Q: The target is molybdenum cofactor biosynthesis protein B from Bacilli.

Target: MEQKSFIKVACSILTISDTRNLDTDTSGQLIQSALETAGHEVISRIVVPDDVTLIKQKINELAVNGSFCLITNGGTGIAKRDFTYEALFATIQQEIPGFGEIFRMLSYEEVGSRAMVSRAFAGFSENGLLLFALPGSSNACQLAMQKLIVPELPHLIAERQK

Starting minibinder: SEEDVVVELNDEEMNEAFEKFVKLVQDASKLMKKEGLSLEKMKAIVGKFRQRYDQAKNKFALLKKGRKILEKAIKAAKAQ

This is the structural model for those sequences.
């Protein structure tokens, strides 16, 4: 879908990583560039450690900065001690299950069956914030941004305003 | 009231409304931080205002009163 965005959406970006900072956060930089090239506004881009308490705190801070959309990357793995996915998903009141389904379909073409463990998802929180939770790799972020988020973001926000 | 009158917005008007929403929320968040409100209370106030904005039939009428609406909510939250 190549419809140009004419609804400018205020977005924030949260990178979940124990090893990256703002200067080395290739995935967050990629997400920001994709949004800005499409005409959207990035209010904030931050990096937090993979610590559920800090992640929850930062999500709450981003929820009060005026953003309508929050895009996270990292923390969607299936490691036994990784509660980050569950903490992010718990914020969702209304899931958009097609996002994850299509993401994994597209990811399968690049990484094969490994796509099964990629727990990317999207939805609206009870506070009306649109959340996209992405894997941490820049390839996954580029795929999601190029094929799904950028094409659909204006429409998703506009439908919510009806 | 004016808020109940349905106003259809074109894309440029929607962009203007979003811009006003962002500024109102950012100003309110600065005030809430200065007043020492917990992040939980700040999230509840912004969330309720966002929900009201999303559902508003006349978004500009709501936004025009937005500062007063948010300041009243902040005052009420401080009293709790």
């Amino acid at each position: 879908m190549e419809q140009k965005s004419f609804i400018k959406v205020a977005c924030s970006i949260l990178t979940i990583s124990d090893t990256r900072n703002l200067d080395t956060d290739t995935s967050g930089q990629l997400i920001q560039s994709a949004l800005e090239t499409a005409g959207h506004e990035v209010i904030s881009r931050i990096v937090v450690p993979d610590d559920v308490t800090l992640i929850k705190q930062k999500i709450n801070e981003l929820a009060v900065n005026g953003s309508f959309c929050l895009i996270t990357n990292g923390g969607t793995g299936i490691a036994k001690r990784d509660f980050t996915y569950e903490a992010l998903f718990a914020t969702i009141q209304q899931e958009i299950p097609g996002f994850g389904e299509i993401f994994r379909m597209l990811s399968y073409e690049e990484v094969g069956s490994r796509a099964m463990v990629s727990r990317a998802f999207a939805g609206f929180s009870e506070n009306g914030l649109l959340l996209f939770a992405l894997p941490g790799s820049s390839n996954a972020c580029q795929l999601a941004m190029q094929k799904l988020i950028v094409p659909e973001l204006p429409h998703l926000i506009a439908e919510r305003q009806k | 009231s004016e808020e109940d009158v349905v106003v259809e917005l074109n894309d440029e008007e929607m962009n203007e409304a979003f811009e006003k929403f962002v500024k109102l929320v950012q100003d309110a968040s600065k005030l809430m931080k200065k007043e020492g409100l917990s992040l939980e209370k700040m999230k509840a106030i912004v969330g309720k205002f966002r929900q009201r904005y999303d559902q508003a039939k006349n978004k500009f009428a709501l936004l025009k009163k937005g500062r007063k609406i948010l300041e009243k909510a902040i005052k009420a939250a401080k009293a709790q």

A: All structures and outcomes here are computed predictions, not experimental measurements.

Q: What does Q26V/K43H do to the binder?

A: It is predicted to weaken binding, so the starting design stays. In helix 1, V26 touches target G66 but cannot keep glutamine's hydrogen bond to the N65 backbone. In helix 2, H43 bonds to the target's N60 backbone instead of its side chain and exchanges contact with N127 for V64.

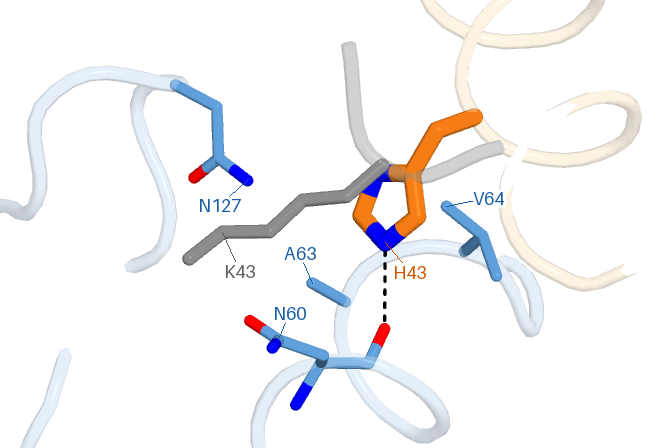
K43H, with the old side chain gray, the new one orange, and target N60, V64 and N127 blue. The close-ups each come from a single predicted structure, whose polar contacts are dashed; only those that persist from model to model count as bonds in the text.

Q: What about M42Q/D54Y?

A: Predicted affinity is much higher, making this the best design so far. Both positions lie in helix 2. Where D54 only hydrogen-bonds to target Q161, Y54 nestles against F68, G128, R160 and Q161 and bonds to the G128 backbone. Q42 largely gives up methionine's contact with target V64. Tyrosine's broader fit is a plausible explanation, though neither substitution is isolated.

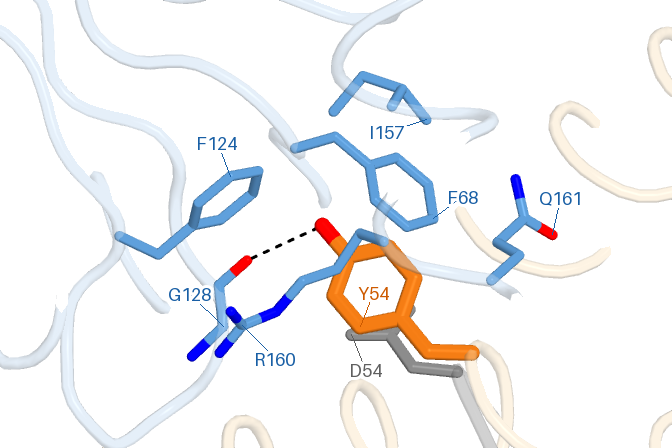
D54Y beside target F68, G128, R160 and Q161.

Q: How does G47A/Y54F fare?

A: It is computed to be strongly unfavorable and is dropped. A47, in helix 2, firms up a marginal contact with target N127. F54 keeps tyrosine's neighbors but lacks the hydroxyl needed to bond to target G128, suggesting that the ring alone may not suffice.

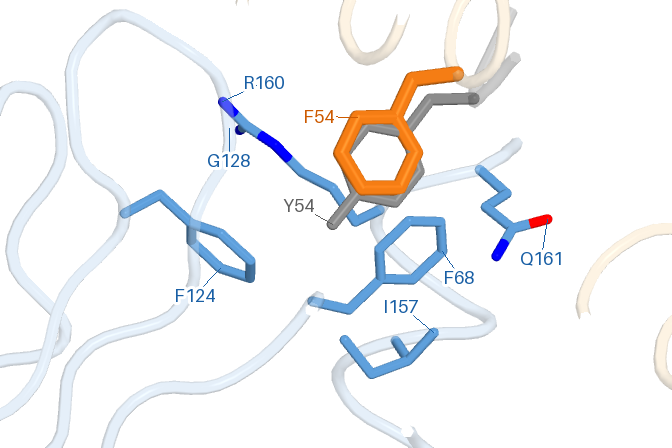
Y54F among target F68, G128, R160 and Q161.

Q: And E19Y/Y54L?

A: This variant is predicted to weaken binding greatly. In helix 1, Y19 replaces a salt bridge to target K8 with a hydrogen bond and packing. The smaller L54 still meets target F68 and Q161 but no longer reaches G128 or R160. Either loss could matter.

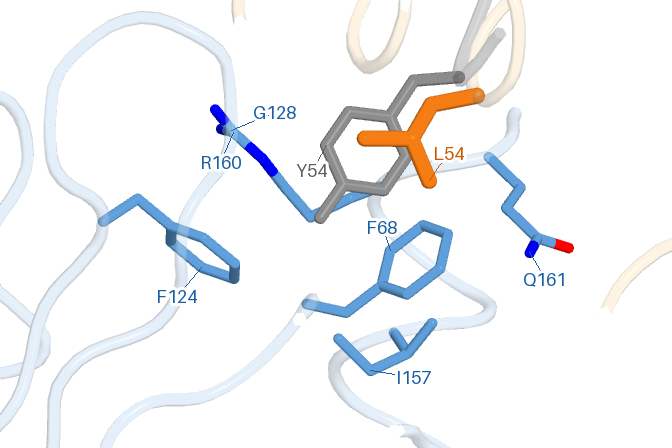
Y54L with target F68, G128, R160 and Q161.

Q: What happens with D11N/Y54F?

A: Predicted affinity is much lower. N11, in helix 1, stays against target S5 and F6 but loses aspartate's bond to the F6 backbone. F54 again lacks the bond to target G128, and trades contacts with G128 and Q161 for I157. The repeated setback casts suspicion on Y54F without proving it responsible.

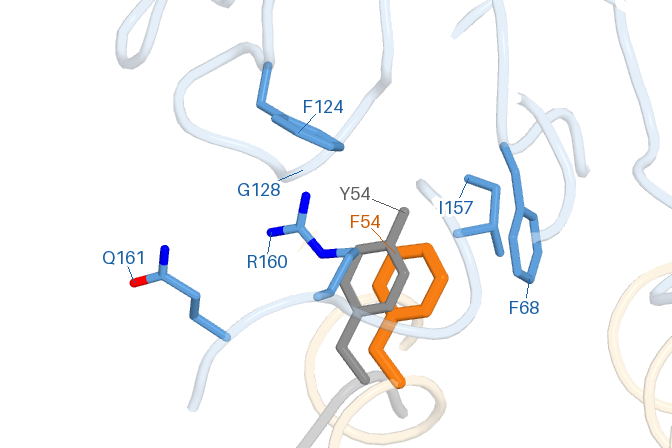
Y54F near target F68, G128, I157 and R160.

Q: What is the effect of M14Q/Q26Y?

A: These helix 1 substitutions are together predicted to be very harmful. Q14 touches target I7 as methionine does, though a polar amide probably suits that hydrophobic neighbor less. Y26 forfeits the hydrogen bond to the target's N65 backbone and finds no lasting replacement.

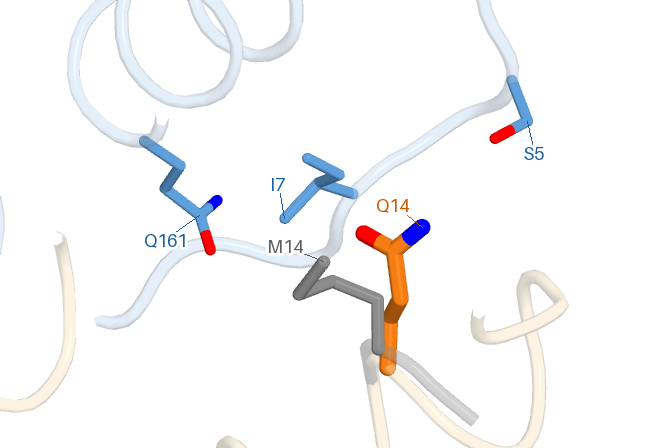
M14Q beside target S5, I7 and Q161.

Q: How about E19Q/L39Y?

A: It is predicted to be highly deleterious. Neutral Q19 gives up the salt bridge to target K8 and bonds to its backbone instead. In helix 2, the bulkier Y39 keeps target E61 but moves from N60 to V64. Binder D11 also loses its hold on target F6.

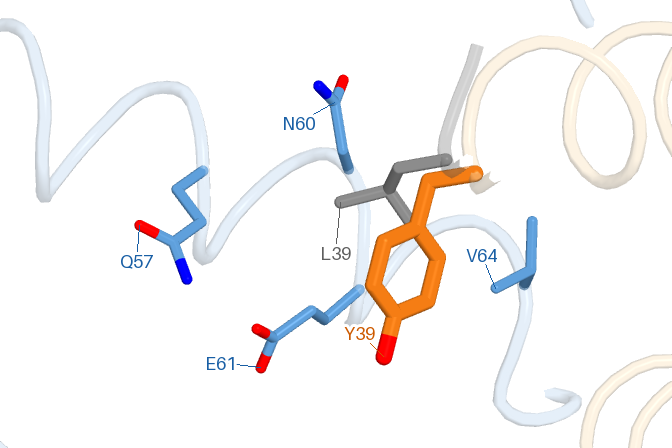
L39Y facing target N60, E61 and V64.

Q: What does M14S/K43V do?

A: It is predicted to strengthen binding and becomes the best design so far. V43 loses lysine's hydrogen bond to target N60 but rests against both N60 and V64, while S14 only grazes target I7. A compact hydrophobic side chain may suit that target helix, though contacts alone do not settle the cause.

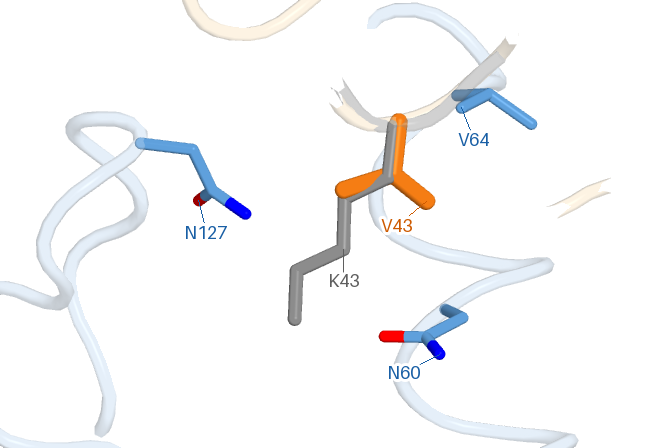
K43V alongside target N60, V64 and N127.

Q: And F21Y/L39V?

A: Predicted affinity is lower, so neither is kept. Y21, in helix 1, meets target F68 as phenylalanine does, with no new bond from its hydroxyl. The shorter V39 retains target N60 but loses E61. Binder K59, in helix 3, also loses its hydrogen bond to target Q161.

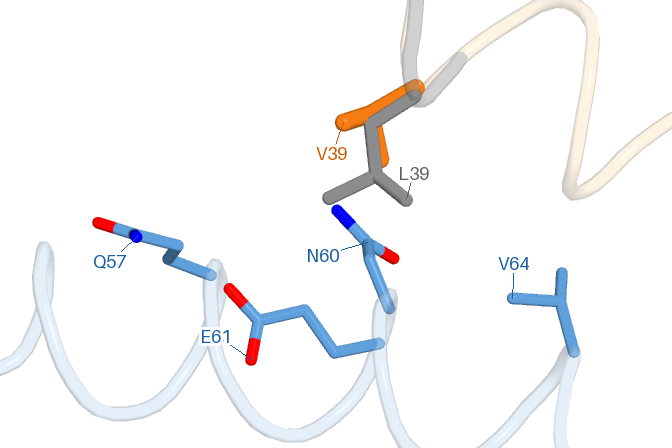
L39V near target Q57, N60 and E61.

Q: How does F18Y/V43M compare?

A: It is computed to be very unfavorable. In helix 1, Y18 keeps target F68 but leaves the hydrophobic I7 and I157 for K8, V9 and A10, perhaps to accommodate its hydroxyl. M43 has the same target partners as valine, so its extra length brings no evident benefit.

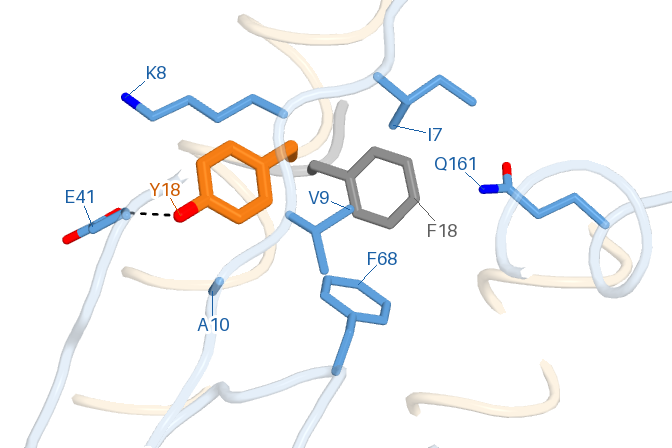
F18Y among target I7, K8, V9, A10 and F68.

Q: What comes of R50K/Y53T?

A: Binding is predicted to weaken sharply. From helix 2, R50 hydrogen-bonds to the target backbone at A63, S67 and N127. Lysine, lacking arginine's broad array of donors, bonds to G128 instead. Nearby, T53 loses tyrosine's contact with target F68, so both polar and aromatic interactions suffer.

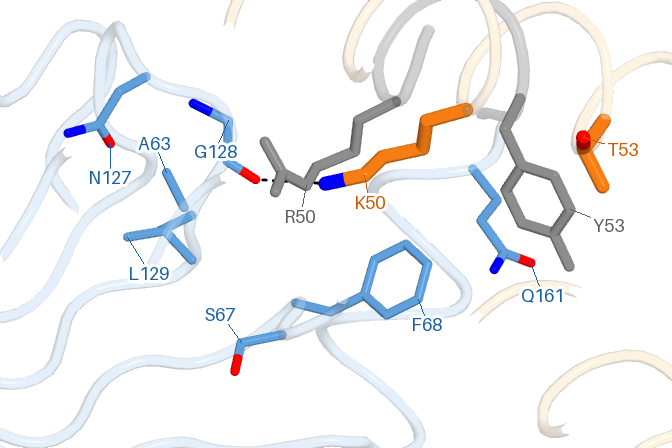
R50K/Y53T with target A63, S67, F68, N127 and G128.

Q: What about N15D/Y54V?

A: This pair is predicted to be harmful. In helix 1, D15 loses asparagine's bond to the target's K8 backbone, possibly because a carboxylate cannot donate a hydrogen bond. V54 still touches target F68, R160 and Q161 but neither contacts nor bonds to G128.

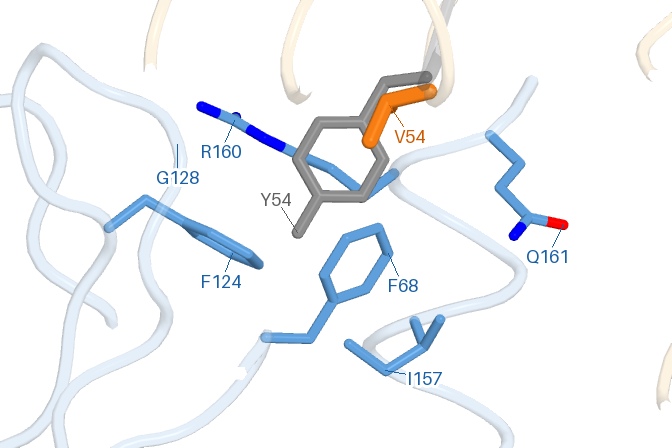
Y54V beside target F68, G128, R160 and Q161.

Q: And F18N/G47Y?

A: It is predicted to be beneficial and is carried forward as the best design so far. Y47 lies along the target loop at E126, N127 and G128, which glycine hardly reaches. N18 keeps target F68 and exchanges I7 and I157 for a hydrogen bond to Q161. Together these gains appear to outweigh losses that include binder E19's salt bridge to target K8.

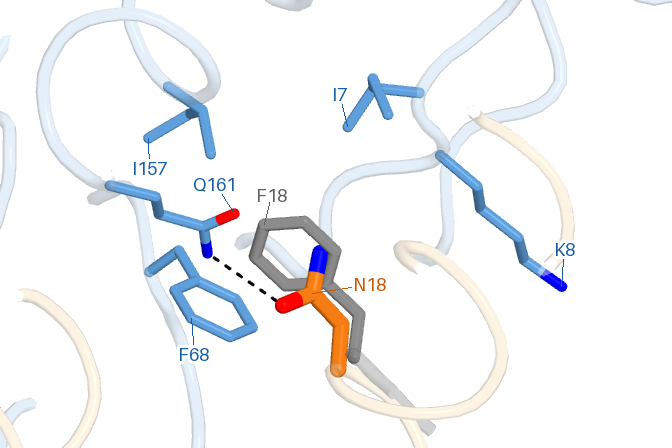
F18N among target I7, F68, I157 and Q161.

Q: How does L39K/R50G fare?

A: Predicted affinity is far lower. Leucine sits against target Q57, N60 and E61, whereas K39 only brushes Q57 and E61, forming no salt bridge. G50 loses arginine's bonds to the target's A63 and S67 backbones and its contact with G128. Glycine may also destabilize the binder's helix.

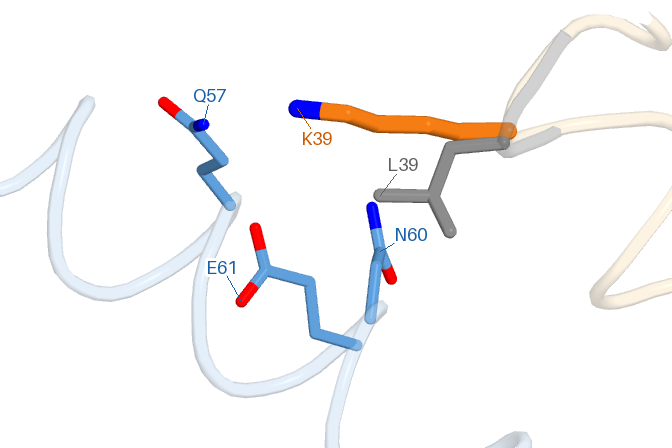
L39K facing target Q57, N60 and E61.

Q: What happens with V25W/Q42Y?

A: The variant is predicted to be strongly deleterious. W25, in helix 1, meets target V64 and G66 just as valine does, while Y42 makes fuller contact with V64 than glutamine. However, binder Q26 and S29 lose their bonds to the target's N65 and V64 backbones, suggesting that the added bulk disturbs a close fit.

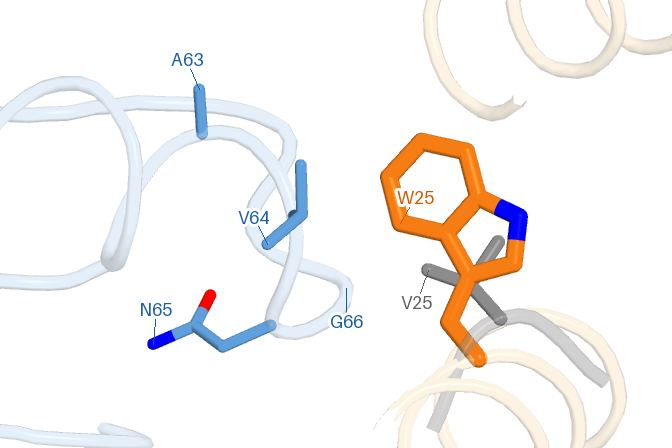
V25W beside target V64, N65 and G66.

Q: Which design is best overall?

A: The one carrying M14S/F18N/M42Q/K43V/G47Y/D54Y, whose predicted affinity is much higher than the starting design's and whose interface is modelled with confidence.

Its sequence: SEEDVVVELNDEESNEANEKFVKLVQDASKLMKKEGLSLEKQVAIVYKFRQRYYQAKNKFALLKKGRKILEKAIKAAKAQ

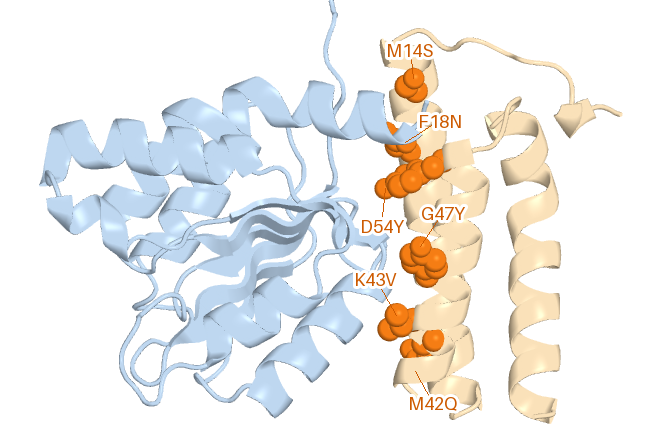
The final complex, with the target pale blue, the binder pale orange and the substituted side chains as orange spheres.

Q: What does this target want from a binder?

A: The predictions favor polar side chains that hydrogen-bond to exposed target backbone: binder D11 and N15 at target F6 and K8, binder Q26 and S29 at target N65 and V64, and binder R50 at target A63 and S67.

They also favor binder aromatics F21, Y53 and Y54 around target F68, with binder Y47 covering the target's E126–G128 loop. Tyrosine appears preferred at position 54, although its bond to target G128 is absent from the final model and so may not be the whole reason. Binder position 18 can be a small amide reaching target Q161. Along the target helix from Q57 to V64, the preference is for modest hydrophobic residues: binder V25, L39, V43 and V46.

The predictions disfavor replacing binder Q26, L39, R50 or Y54, and crowding target V64 with large rings. Because the substitutions come in pairs, these preferences at individual positions remain inferences.